Researcher: This site on adenosine 5'-phosphosulfate reductase, from an unclassified Paracoccaceae bacterium, mixes histidines and other aromatic rings with charges of both signs. A binder has to cover the rings while leaving the polar groups satisfied.

The target is: MLPSEKQLLVNDLNNQFRHHGATHVIDAVLMHRVLGQVAMVSSFGAESAALLHLIAITQPDTPVLFIDTNMLFVETLVYQSDLAEQLGLKNLRILRVDPATIAKHDPNNTLHKDTPDNCCHFRKTSVLKHALAPFDGWITGRKRYHGNQRAALEFFEYDAPNDKFKINPLAHWRVEDVAEYFAANNLPPHPLVAKGYPSIGCKPCTMPVGIADDVRSGRWQARAKTECGIHFEIKSLTPAEDMT

The starting 64-residue minibinder is: MSKVEKLMEKLEKFLEKYSDDFKLLSQDYNDKEVKEIRIITKDGNILTYRNYLDLKIFLRQFED

This is the structural model for those sequences.
Amino acid sequence: MLPSEKQLLVNDLNNQFRHHGATHVIDAVLMHRVLGQVAMVSSFGAESAALLHLIAITQPDTPVLFIDTNMLFVETLVYQSDLAEQLGLKNLRILRVDPATIAKHDPNNTLHKDTPDNCCHFRKTSVLKHALAPFDGWITGRKRYHGNQRAALEFFEYDAPNDKFKINPLAHWRVEDVAEYFAANNLPPHPLVAKGYPSIGCKPCTMPVGIADDVRSGRWQARAKTECGIHFEIKSLTPAEDMT
Amino acid sequence: MSKVEKLMEKLEKFLEKYSDDFKLLSQDYNDKEVKEIRIITKDGNILTYRNYLDLKIFLRQFED
Repeated sequence: MLPSEKQLLVNDLNNQFRHHGATHVIDAVLMHRVLGQVAMVSSFGAESAALLHLIAITQPDTPVLFIDTNMLFVETLVYQSDLAEQLGLKNLRILRVDPATIAKHDPNNTLHKDTPDNCCHFRKTSVLKHALAPFDGWITGRKRYHGNQRAALEFFEYDAPNDKFKINPLAHWRVEDVAEYFAANNLPPHPLVAKGYPSIGCKPCTMPVGIADDVRSGRWQARAKTECGIHFEIKSLTPAEDMT
Repeated sequence: MSKVEKLMEKLEKFLEKYSDDFKLLSQDYNDKEVKEIRIITKDGNILTYRNYLDLKIFLRQFED
């Protein structure tokens, strides 16, 4: 299929699904494979359990890709294991940058301070790109209603530079819809949420909020960036994205 | 009045306001859950909502 045909397919699907919800989108991509082979990508962060639960109740064999950057909170690593077991996810894939590559490119674990875009590329984006090679696309937990101006987010996207589809089933969700879903399904919260971490990424790039700011304000404090550690796009000018 | 019943009242008002574009085909719900709500668009698309949250989010897009 040509890139232009993939974009037309995405345009048609967005029109077809414009009045549908998250479960319709998930069903279309997992049960009817309207975009071929897909994986879910999850950070197992503050909101991730909602989409993970939707995936698990629809098709628990769905590949779920989790990137261990070697810089995550231990709480996230434990939560990832416990939540995956609780939800009955059958195809969790933990992706890591190998130690030799770390030794070569970031032997002192300082890239997050000096060149955070290179740190994200090396630890997350490159690892994800390799893991997605056999897939036609991936599912994200991005929401349209985020404090960082994501108003144009649609259910389906075609990433032409990487030749991958992106699926955003929660595109129309707000933060309160996530909270309602957690409560309705008795989902366990990330343990750091109670400690003032409304958005959780790598330890060096994640700060608790002391004031009521938007969900992402706790991710970067010493740098004027909203993109450290949560992007899976190759060095793009697109707005920052949350992983689920 | 349950939250599901309140949501169904919003659906009724929505269908009155947007009657040129949407028509109800069937509804199955109780005071605890939305089991299945089917709506047909003027383009012939059938929208099927099998839970409270999906229907809530759909209707919210037409509020304001």

How do they meet?

Modeller: All structures and binding outcomes here are computed predictions, not measurements. The binder's third strand lies along target H19 and H24. Its second helix spans target G21 to T23, the loop from H172 to R174, and a helix bearing D177 and E180. Each step mutates the parent sequence, meaning the best design so far.

Researcher: Is I39L+N51E+R60Y a predicted gain of affinity?

Modeller: No, predicted affinity falls sharply. Binder R60 had a salt bridge to target D177 and a hydrogen bond to the H172 backbone, despite lying against positive R174. Binder N51 only grazed target T23, and I39 had no lasting contact. The mutant cannot be placed reliably, so no single mutation can be blamed.

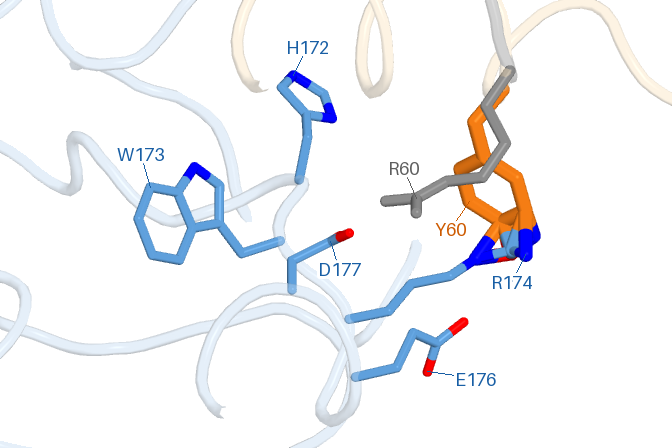
R60Y is shown near target H172, R174 and D177, with the old side chain gray, the new one orange and target residues blue. Here and below, any dashes link polar atoms that lie close in one sampled model; the description keeps to bonds found in a majority of the models.

Researcher: Can you tell me whether L53F improves or worsens modelled binding?

Modelled contacts aside, I know only that it adds a ring.

Modeller: It improves predicted binding and joins the parent sequence. On the binder's second helix, leucine touched target W173, D177 and Y181, whereas phenylalanine rests against E180, Y181 and A184. Binder D54 also gains contact with target H24. The broad ring probably covers the target helix better.

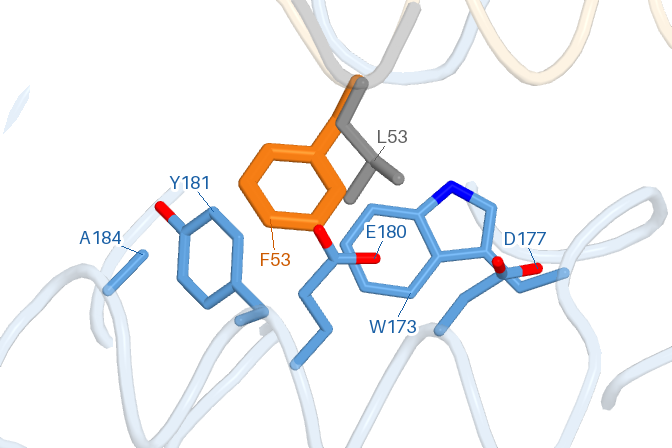
L53F is shown with target W173, E180, Y181 and A184.

Researcher: If we introduced R60Y alone, should we expect improvement?

Modeller: No, expect a steep decline. Tyrosine lies against target R174 and D177 but loses the salt bridge and the bond to the H172 backbone. Here those losses apparently outweigh relief from charge repulsion.

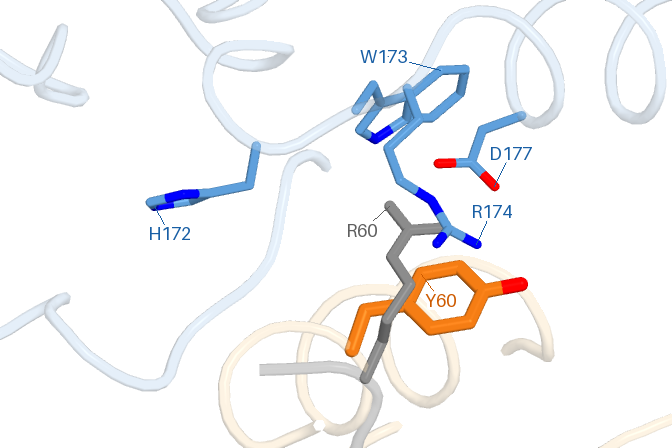
R60Y is shown with target H172, W173, R174 and D177.

Researcher: Is predicted binding better after R60Y+D64E, or not?

Modeller: It is predicted to be much worse. This tyrosine keeps the bond to target H172 but has no salt bridge to D177. Neither acid at binder position 64 engages the target steadily. Added contacts from binder L47 to target H20 and binder Q61 to target H172 evidently do not compensate.

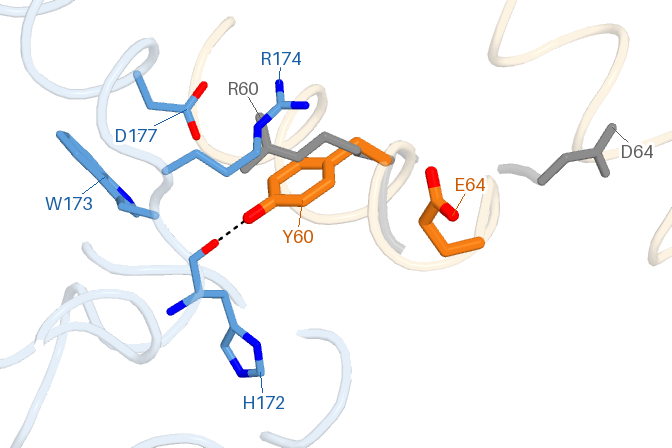
R60Y+D64E is shown with target H172, R174 and D177.

Researcher: How would you classify N45E+R60Y: enhancing, neutral or detrimental?

Modeller: Detrimental to computed affinity. On the binder's third strand, N45 hardly reached target R18. E45 forms a salt bridge with it, but binder D43 loses its own, so one pairing replaces another. Binder Y60 trades arginine's bridge to target D177 for a hydrogen bond. Binder Y52 and E63 gain contacts with target E180 and R174, respectively, without rescuing the design.

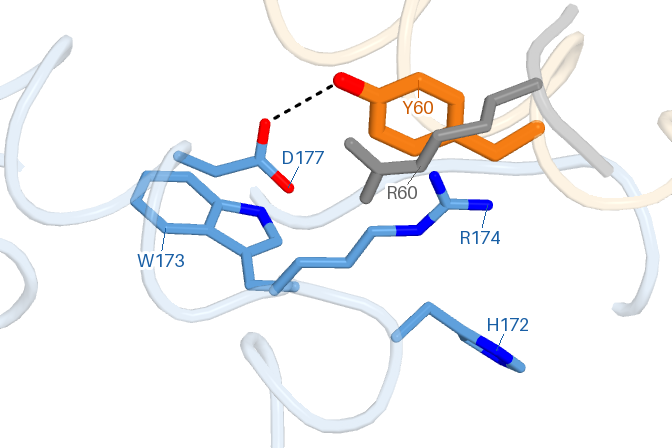
R60Y is shown beside target W173, R174 and D177.

Researcher: Where does K3A+K56Y land relative to the parent sequence?

Modeller: Far below it in the predictions. Binder K3, on the first helix, paired with target E180, and binder K56, on the second, with both D177 and E180. No dependable arrangement emerges for the mutant. Removing positive charges opposite an acidic patch is a plausible cause, though the mutations are not separated.

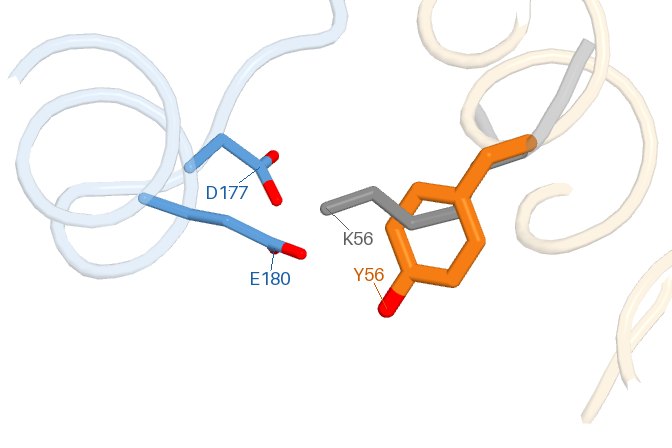
K56Y is shown with target D177 and E180.

Researcher: Is I57V a gain-of-affinity substitution in the predictions?

Modeller: No, predicted affinity is about unchanged, and the parent sequence keeps isoleucine. Valine, one carbon smaller, still reaches target H172 and W173 from the second helix but loses D177, while binder Y52 gains contact with target E180. Covering the two rings may be this position's main job.

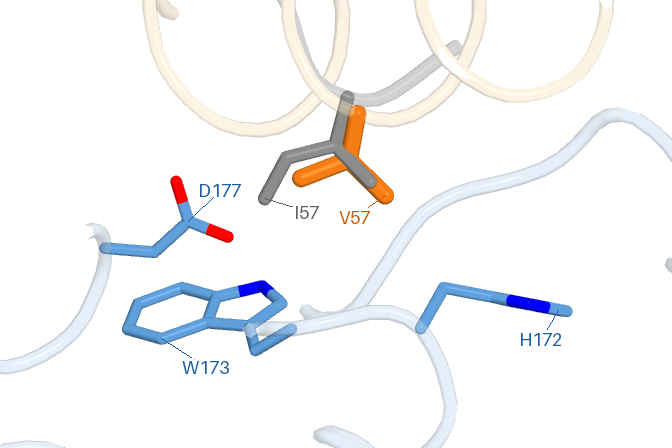
I57V is shown with target H172, W173 and D177.

Researcher: Does D54I+I57P improve or worsen modelled binding?

Modeller: It greatly worsens modelled binding, leaving the placement uncertain. Binder D54 nestled against target G21, T23 and H24, hydrogen bonding to T23 and the A22 backbone. An isoleucine side chain cannot make those bonds, and proline at binder position 57 could distort the helix facing target H172 and W173. Either might be responsible.

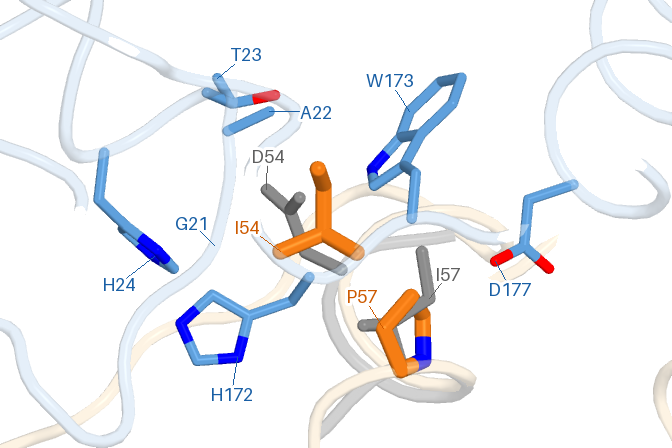
D54I+I57P is shown with target G21 to H24, H172 and W173.

Researcher: If we introduced R60K, should we expect the binder to improve?

Modeller: No, expect a large decline. Lysine forms salt bridges with target E176 and D177, but remains near positive R174 while losing the close fit against it and the H172 backbone bond. Charge alone seems unable to replace arginine's flat, hydrogen-bonding end group.

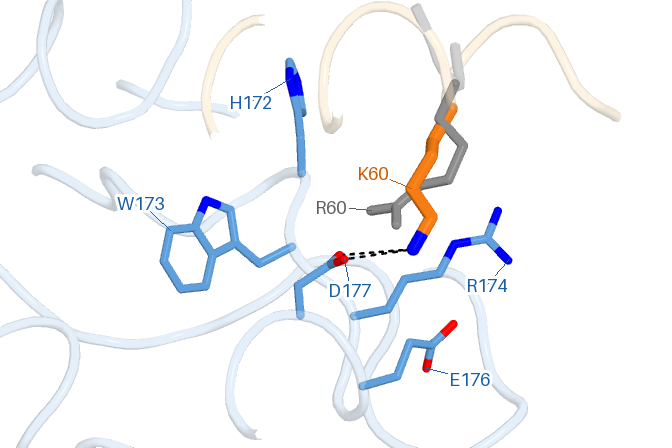
R60K is shown with target H172, R174, E176 and D177.

Researcher: Is predicted binding better after F14M+R60Y, or not?

Modeller: Better, yes, by prediction, and both mutations are carried forward. Binder Y60 lies against target R174 and D177, with a hydrogen bond to D177 replacing the salt bridge. Binder Q61 gains bonds to target H19 and the R18 backbone, and binder Y52 meets target E180. Since R60Y alone fares badly on the same parent sequence, F14M makes the difference. Neither residue at that first-helix position contacts the target steadily, so an internal adjustment of the binder is possible, but direct contacts do not explain it.

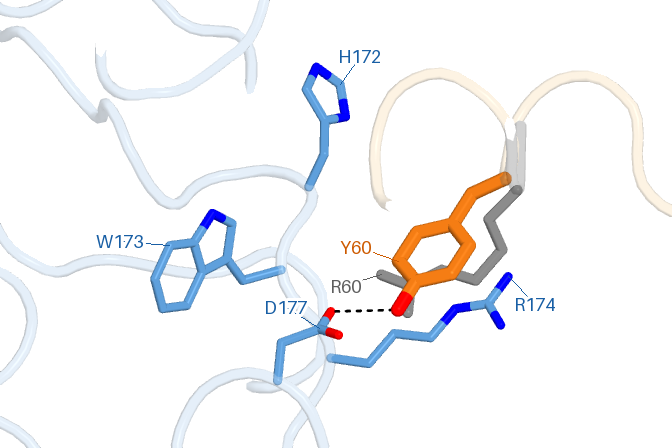
R60Y is shown among target H172, W173, R174 and D177.

Researcher: Would you call I57E+Y60R enhancing, neutral or detrimental?

Modeller: Strongly detrimental to predicted affinity. Binder E57 keeps target H172 but exchanges W173 and D177 for G21 and a bond to the A22 backbone. Binder R60 regains its bridge to target D177, while binder Y52 loses its hold on target E180. Burying a charge where isoleucine sat may be costly, though this step does not isolate it.

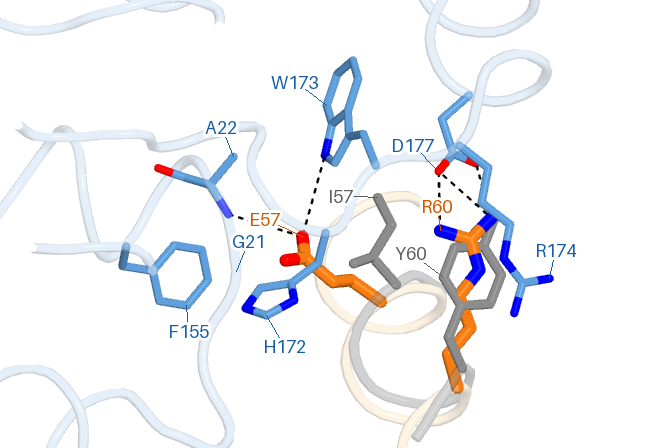
I57E+Y60R is shown with target G21, A22, H172, R174 and D177.

Researcher: Where does D54I+E63I land against the parent sequence?

Modeller: Far below it, with no trustworthy predicted placement. The mutations remove binder D54's hydrogen-bonding side chain beside target A22 and T23, and the charge that paired binder loop residue E63 with target R174. Both variants containing D54I fare badly, suggesting that aspartate matters, but each carries another mutation.

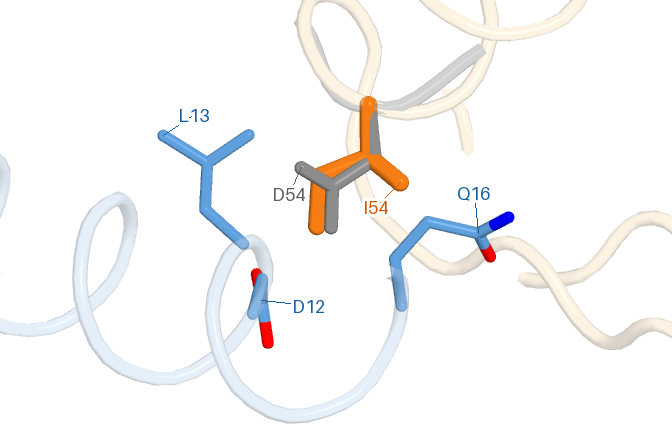
D54I is shown with the old binder laid onto the new pose, near target D12, L13 and Q16.

Researcher: Does Y18N+I40E+D43E bring a predicted gain of affinity?

Modeller: Yes, predicted affinity improves, and all three enter the parent sequence. Binder loop residue D43 by now only brushes target R18, whereas the longer E43 forms a salt bridge. Binder positions 18 and 40, in the first helix and second strand, make no persistent target contact before or after. The extra reach is a likely explanation, but the other mutations may contribute.

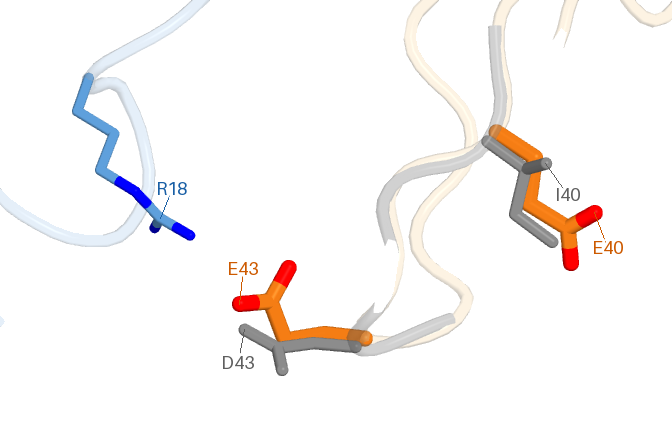
D43E+I40E is shown with target R18.

Researcher: Can you tell me whether L47F+N51S helps or hurts?

Modeller: It hurts predicted binding badly. On the binder's third strand, L47 touched target H19, and F47 reaches H20 as well. Binder position 51 still only skims target T23, and binder Y52 loses its hydrogen bond to target E180. These modest changes do not readily explain so large a drop.

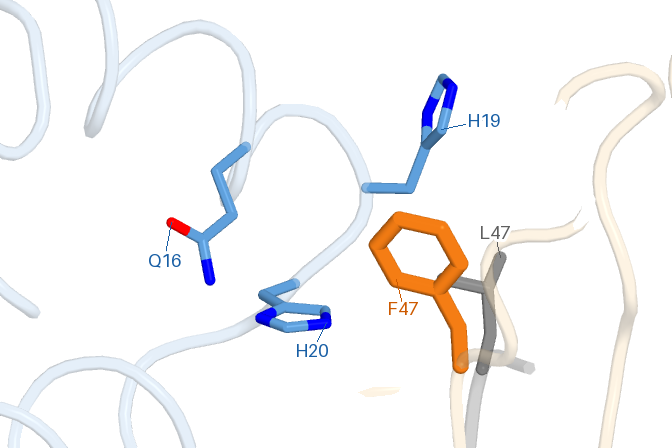
L47F is shown with target Q16, H19 and H20.

Researcher: If we introduced Y60R alone, should we expect improvement?

Modeller: No, expect a decline. Arginine recovers the bridge to target D177 and the H172 backbone bond, but again puts positive charge beside R174. Binder E63 loses its bridge to that residue, binder Q61 its bond to target H19, and binder I57 its contact with target D177. The preference at position 60 appears to depend on the rest of the binder.

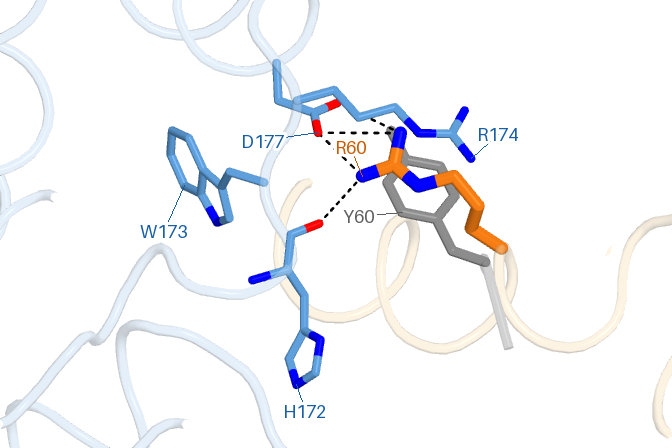
Y60R is shown with target H172, R174 and D177.

Researcher: Which design comes out best overall?

Modeller: The one carrying F14M+Y18N+I40E+D43E+L53F+R60Y. It is predicted to bind far better than the start, with a confidently modelled interface.

Its sequence is: MSKVEKLMEKLEKMLEKNSDDFKLLSQDYNDKEVKEIRIETKEGNILTYRNYFDLKIFLYQFED

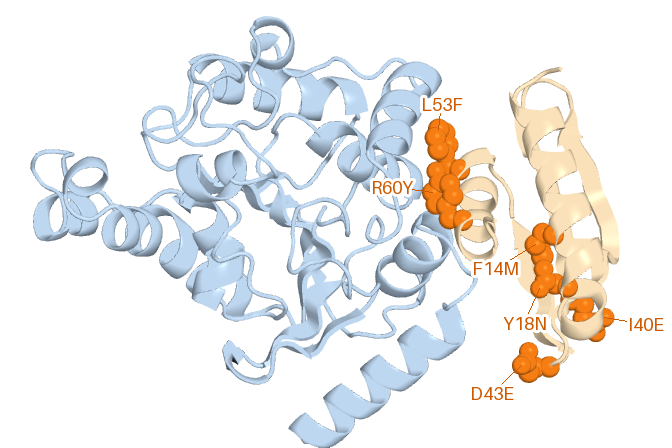
The final complex is shown with the target pale blue, the binder pale orange and side chains that differ from the start as orange spheres.

Researcher: What does this target want from a binder?

Modeller: The predictions favor a second helix with aromatic F53 against target Y181 and A184, isoleucine or valine at 57 against target H172 and W173, and D54 hydrogen bonding to target A22 and T23. Binder Y60 suits target R174 and D177 in designs with M14, while arginine does better with F14.

Around that helix, the favored design pairs opposite charges: binder K3 and K56 with the target's acidic helix, binder E43 with target R18, and binder E63 with target R174. Binder F22, L47 and F58 surround target H19, and binder T48 and Y49 hold target H24.

The predictions argue against lysine at binder position 60. With less certainty, because these mutations come in combinations, they also disfavor removing both lysines, a hydrophobic residue at 54, proline or glutamate at 57, and a bulkier ring at 47.